# Reshaping a minibinder against cytidine deaminase

The target is a cytidine deaminase from the bacterial candidate phyla: MGFNDKSIILKLKELSQKSYSKYSKFSVSSILITKSGKEYYGVNVENASYSLTICAERNAIFSAVTSGEKDFKRIYVYANSDKLPFPCGGCLQVMSEFVDDDFKIILVSNKEKKEFKFYELFPKRFKL

The starting binder is a helical miniprotein of 64 residues: MSVEERLSALLREMRSYVRRGDARGAFRVFVELTMIARMSGNSERSIRASEGLHELVERMRRAQ

This is the structural model for those sequences.
């Protein structure tokens, strides 16, 4: 039973304090859960050149891959904001290298939580 | 141009690529649009972009 979202959300809020979000002031954290049950963490690390910004999701994924884990079950993304932190297309594209359509994306803000399956945000077989 | 003006222009550009069936153009705009929408907290623009991408895939499937 995977019921302890409150523990994960508390950890997400603590992690978001480590974000480097100088330019947007939009602190984001992420926890990636592998199919083996391991957790990998990320925070957004912004750059003055926005194209060099690395989102929390990608930092978590890169950490998991560096550790030899490539089979992912779900990812939590928290923003210290009233607005849900929908993943950018770059993060969705990176996810598409590793996840199947059943992969879950759980978005958390200070006011709400919403769950998506990966396909809802990024269509299967987008590239022809 | 303001963030909202940029987002509106990108969404229009993406819709134009979708109408023309231009998958490469639509995807390039989708990536830029959703990054800016994410950093400005604009969930409605993010959802609209995802809907456009789904429409493009459906059009391409039907054209085969």

The target site consists largely of loops. It includes one stretch from Lys83 to Gly89 and another from Glu120 to Phe126, along with Tyr50 and Glu57. All structures and outcomes here are computed, and none has been measured.

Each design makes replacements in the parent, the best binder so far. The first parent is the starting sequence, which cannot be placed reliably on the target.

## The surfaces of binder helices 2 and 3

Design 1 combines F30K in helix 2 with L53R in helix 3, replacing hydrophobic residues whose partners are unknown. The binder bearing them is predicted to stick to the target less well than the parent. The two charges may spoil a nonpolar surface needed for folding or binding.

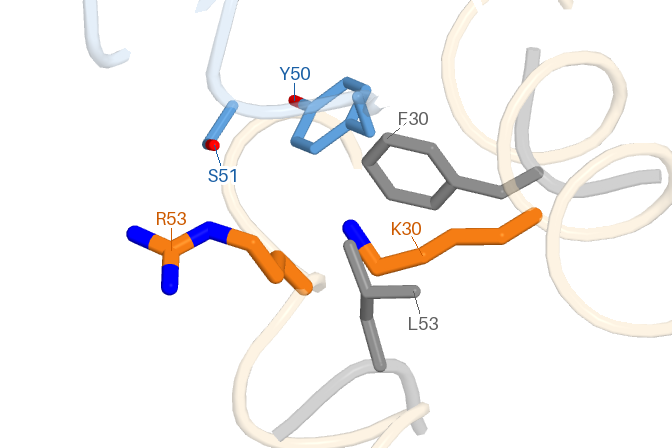
F30K and L53R near target Tyr50 and Ser51, with the parent laid onto the new pose, old side chains in gray, new ones in orange and target residues in blue. Each close-up shows one of several predicted models, with close polar atoms joined by dashes; some don't hold up in repeat predictions, and the text doesn't count them.

Design 2 makes M35L in helix 2, with S50D and L56P in helix 3. The computed verdict is reduced binding. Proline within a helix breaks backbone hydrogen bonding, so L56P is a plausible cause, though it is not tested alone.

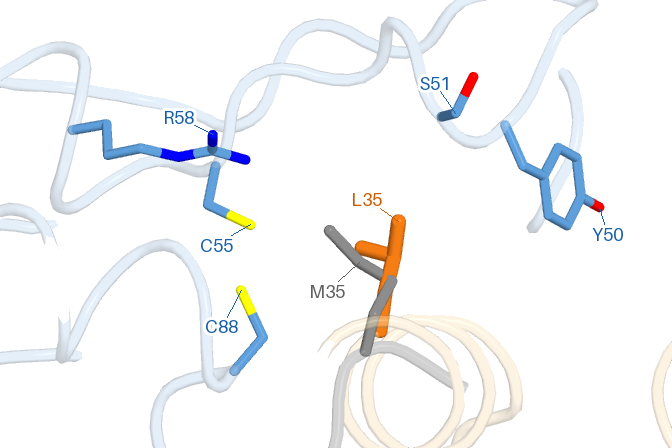
M35L beside target Tyr50, Cys55 and Cys88.

Design 3 pairs S43A, at the start of helix 3, with L56D farther along. Against the parent, this variant loses on predicted affinity. Aspartate is charged and favors helices less than leucine does, and either property could contribute.

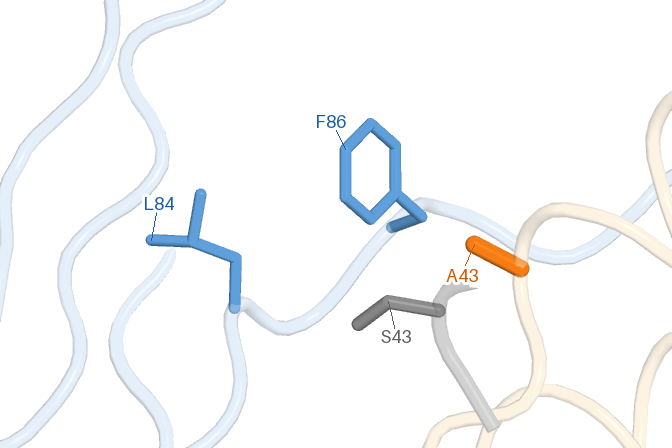
S43A beside target Leu84 and Phe86.

Design 4 shrinks a hydrophobic residue on each helix through F30L and L56V. For this binder, the pair is expected to hinder binding. Both positions remain nonpolar, which suggests that size or shape matters too.

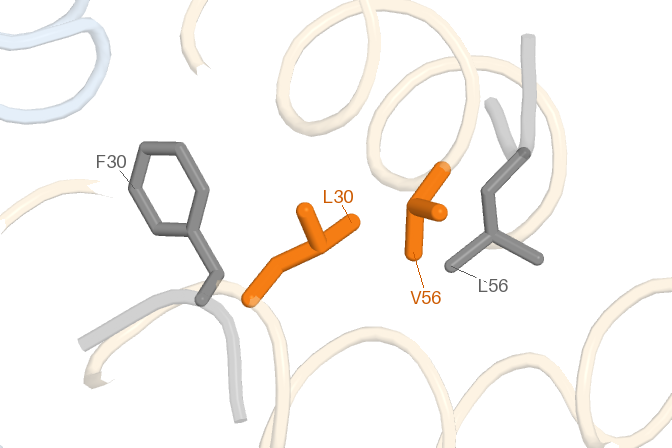
F30L and L56V, with the parent laid onto the new pose and no target residue close enough to draw.

Design 5 brings R38S to helix 2, and S46E and L56F to helix 3. With these replacements, the complex is predicted to form less readily. The binder becomes more negative, but without a dependable pose the cause remains open.

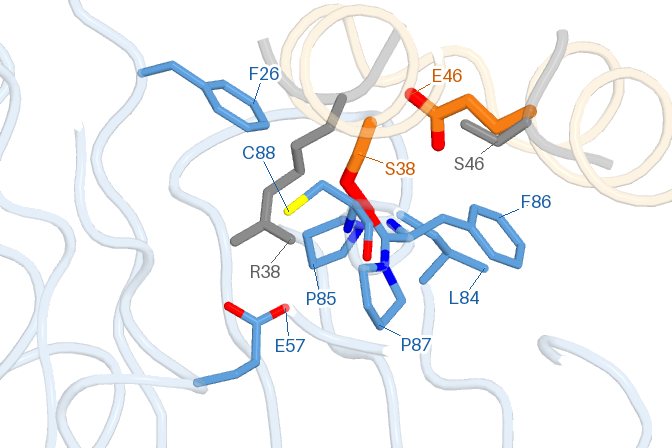
R38S and S46E with target Phe26, Glu57 and Phe86.

Design 6 reverses a charge with R38E and alters the loop between the helices with G41Q. This binder is modelled as sticking less well than the parent. It may miss the arginine, or the glycine's freedom to make a tight turn.

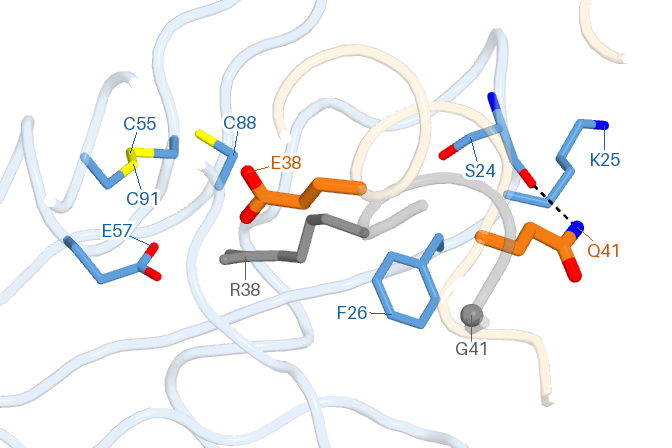
R38E and G41Q with target Lys25, Phe26 and Glu57.

Design 7 carries F27Y and R38L in helix 2, plus V57D in helix 3. The predicted verdict is reduced binding. Losing binder Arg38 again accompanies a setback, although the added polarity elsewhere could also be responsible.

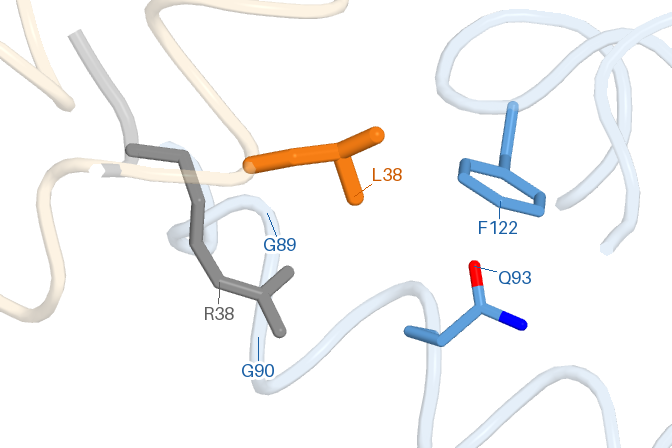
R38L near target Gly89, Gln93 and Phe122, with the parent laid onto the new pose.

Design 8 joins R6L in helix 1 to S43T and H54W in helix 3. The variant roughly ties on predicted affinity, and the parent stays. Even bulky tryptophan seems tolerated, though a tie between poorly placed binders says little about fit.

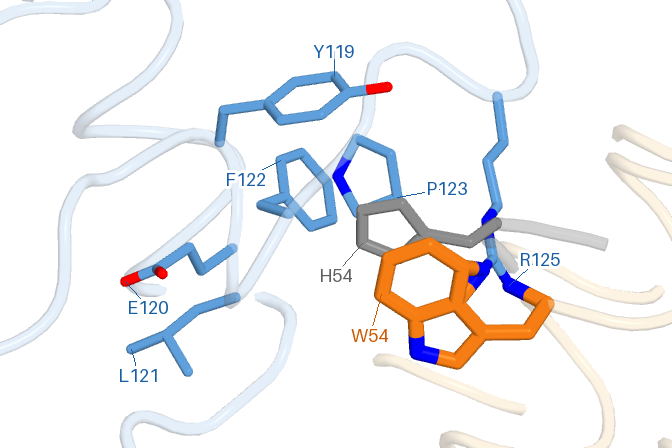
H54W beside target Glu120, Leu121 and Pro123.

## Along binder helix 3 and its neighbor

Design 9 changes three consecutive helix 3 residues: G52T, L53F and H54I. The set is about binding-neutral in the prediction and is not kept. Making this stretch more hydrophobic does not produce a settled pose.

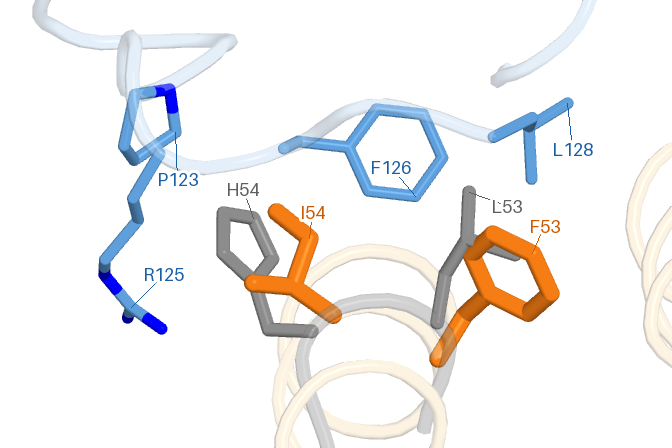
H54I and L53F near target Pro123, Phe126 and Leu128, with the parent laid onto the new pose.

Design 10 introduces F27P and R38W in helix 2, and S50Y in helix 3. The resulting complex is expected to form less readily. Proline may distort helix 2, or the new rings may be hard to accommodate.

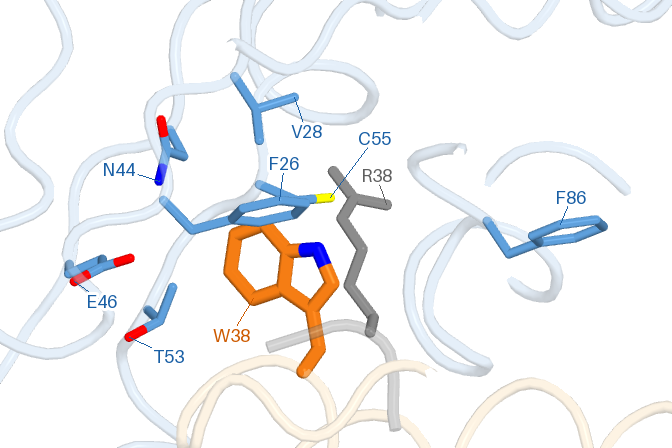
R38W with target Phe26, Val28 and Phe86.

Design 11 replaces serines on either side of the connecting loop through S40T and S43A. This binder is predicted to hold the target less well than the parent. No contacts explain this, but serine often stabilizes helix ends, so the junction may suffer.

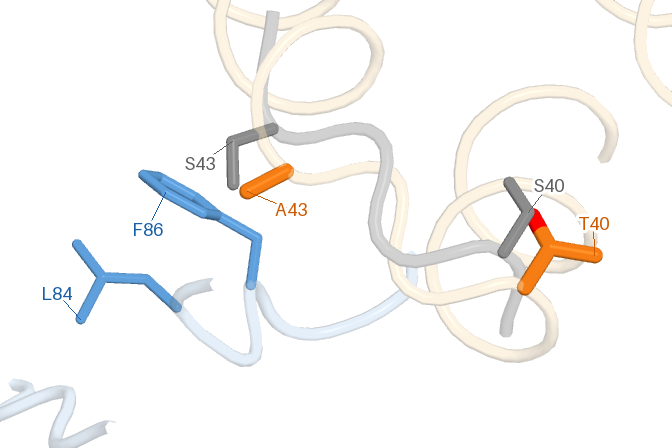
S43A and S40T with target Leu84 and Phe86.

Design 12 applies S43P and S50I to two helix 3 serines, neither with a known partner. The computed verdict is greatly improved binding, and this design becomes the parent. A well-defined pose appears, with binder Pro43 resting against target Lys83 and Phe86, and binder Ile50 against target Leu121. Proline is well tolerated in a helix's first turn and may stiffen it, while isoleucine offers the target leucine a nonpolar surface that serine lacks. Together they plausibly tie helix 3 to both stretches of the site, but their separate shares are unknown.

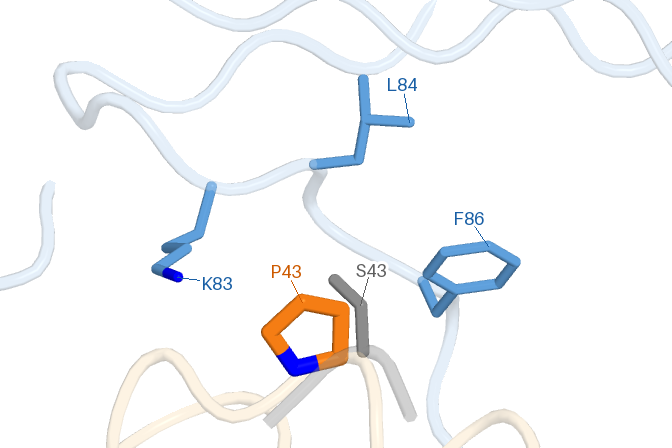
S43P beside target Lys83, Leu84 and Phe86.

Design 13 adds L53F and A63R in helix 3. In the parent, Leu53 nestles against target Phe122, Pro123 and Phe126, while Ala63 has no lasting contact. The variant loses heavily on predicted affinity, and its placement becomes uncertain. A phenyl ring may crowd a space that leucine fits. L53F also appears in the neutral design 9, but there it has no settled interface to disturb.

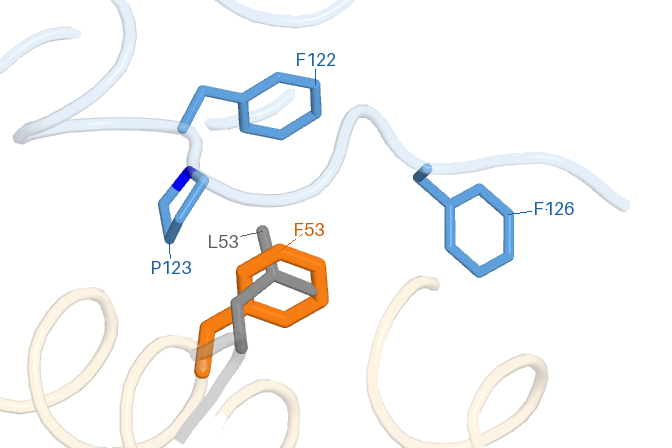
L53F beside target Phe122, Pro123 and Phe126.

## Around target Phe86 and Gly89

Design 14 makes F30Y, R38Y and I47E. Binder Phe30 lies on target Gly89 and Leu92, and binder Ile47, in helix 3, on target Phe86. Binder Arg38 touches target Val28 and Pro85, forms a salt bridge with Glu57 and hydrogen-bonds to the Phe86 backbone. These replacements are predicted to hinder binding severely, and no clear pose survives. Tyrosine cannot reproduce the salt bridge, and the other two changes bring polar groups to nonpolar contacts, so any of them could be costly.

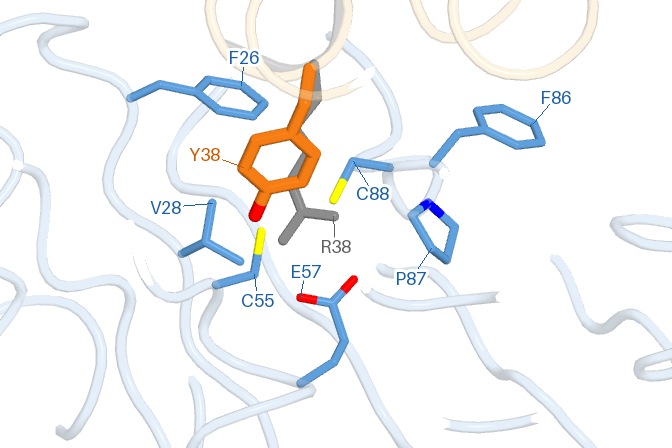
R38Y with target Val28, Glu57 and Phe86.

Design 15 combines P43A, at the contact with target Lys83 and Phe86, and H54I, where the histidine touches target Pro123. The complex is expected to form far less readily, and new contacts cannot be assigned. Alanine may lack proline's useful rigidity and surface, or branched isoleucine may fit poorly where a flat ring sat.

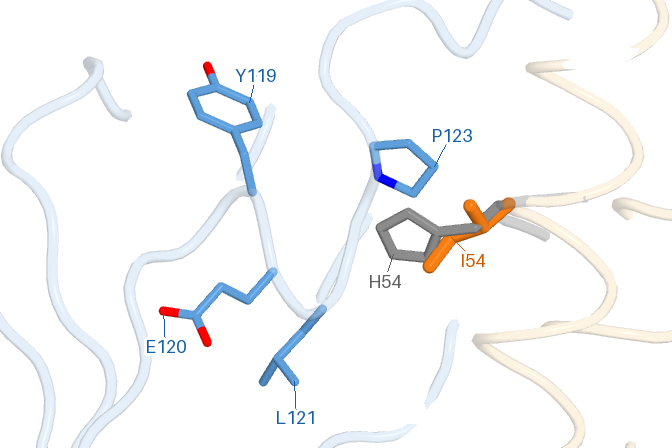
H54I near target Glu120, Leu121 and Pro123, with the variant laid onto the parent's pose.

Design 16 carries V31A in helix 2, with P43Y and L56V. The parent's Val31 covers target Gly89, its Pro43 meets target Lys83 and Phe86, and its Leu56 meets target Phe126. This binder is predicted to stick far less well, again without a reliable pose. The two smaller side chains may leave gaps, while tyrosine may be too bulky in proline's place.

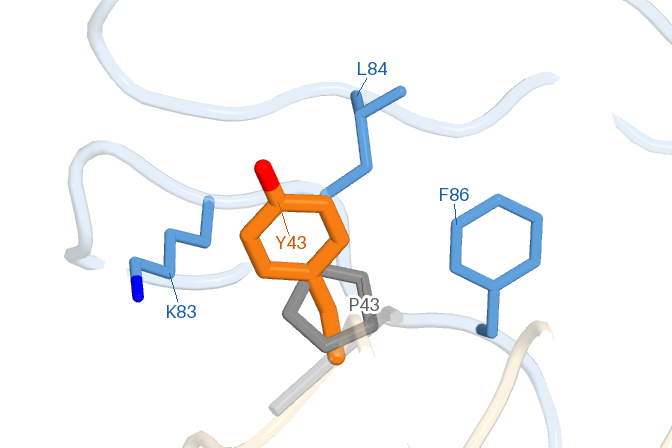
P43Y beside target Lys83, Leu84 and Phe86.

## Target Cys88 and the end of binder helix 3

Design 17 makes M35L, R48A and M60E. Binder Met35 touches target Cys55 and Cys88, whereas Arg48 and Met60 in helix 3 have no consistent target partner. The predicted verdict is improved binding, and all three replacements are kept. Binder Leu35 now meets target Tyr50 and Cys88, Ala48 stays out of the interface, and Glu60 forms a salt bridge with target Lys124. Binder Leu56 and Val57 also gain contact with that lysine. The charge pair plausibly extends the interface along helix 3, although no replacement is isolated. M35L also occurs in the unfavorable design 2, so its own worth is uncertain.

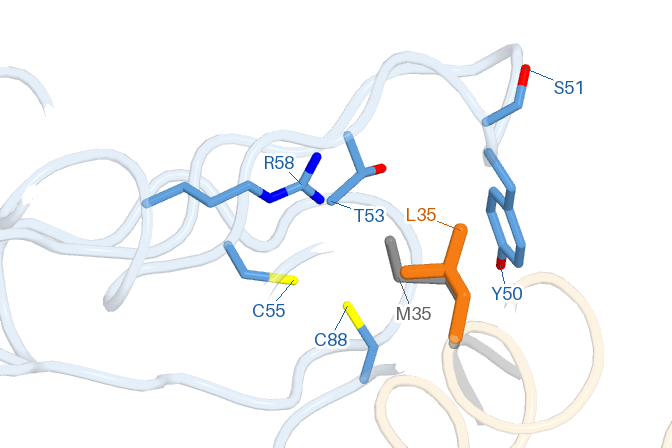
M35L with target Tyr50, Cys55 and Cys88.

## The interface as a whole

Design 17 is the best overall, with far better predicted binding than the start. It carries M35L, S43P, R48A, S50I and M60E: MSVEERLSALLREMRSYVRRGDARGAFRVFVELTLIARMSGNPERSIAAIEGLHELVERERRAQ

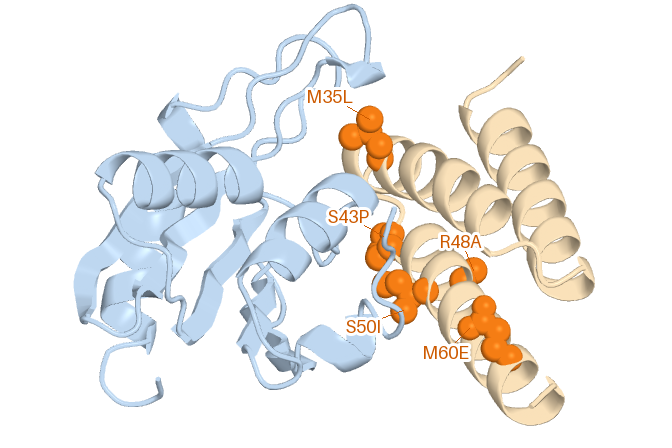
The final complex, with the target in pale blue, the binder in pale orange and side chains that differ from the start as orange spheres.

On binder helix 2, the predictions favor a mostly nonpolar face. Phe27 and Phe30 reach target Phe122, Val31 covers target Gly89, and Leu35 and Met39 meet target Tyr50. Two polar residues add directional bonds: Thr34 to the target's Gly89 backbone, and Arg38 to its Glu57 side chain and Phe86 backbone.

On helix 3, they favor proline at 43 and isoleucine at 47 against target Phe86, then aliphatic side chains at 50 and 53 against target Leu121 to Phe126. Binder His54 hydrogen-bonds to the target's Glu120 backbone, while nonpolar residues at 56 and 57 and an acidic one at 60 surround target Lys124.

The predictions disfavor designs that remove binder Arg38, put proline deep within a helix, or make the nonpolar contacts smaller or charged. Once the pose is established, they also disfavor designs that replace Pro43 or enlarge Leu53. Every design changes several residues at once, so these preferences are firmer for combinations than for any single position.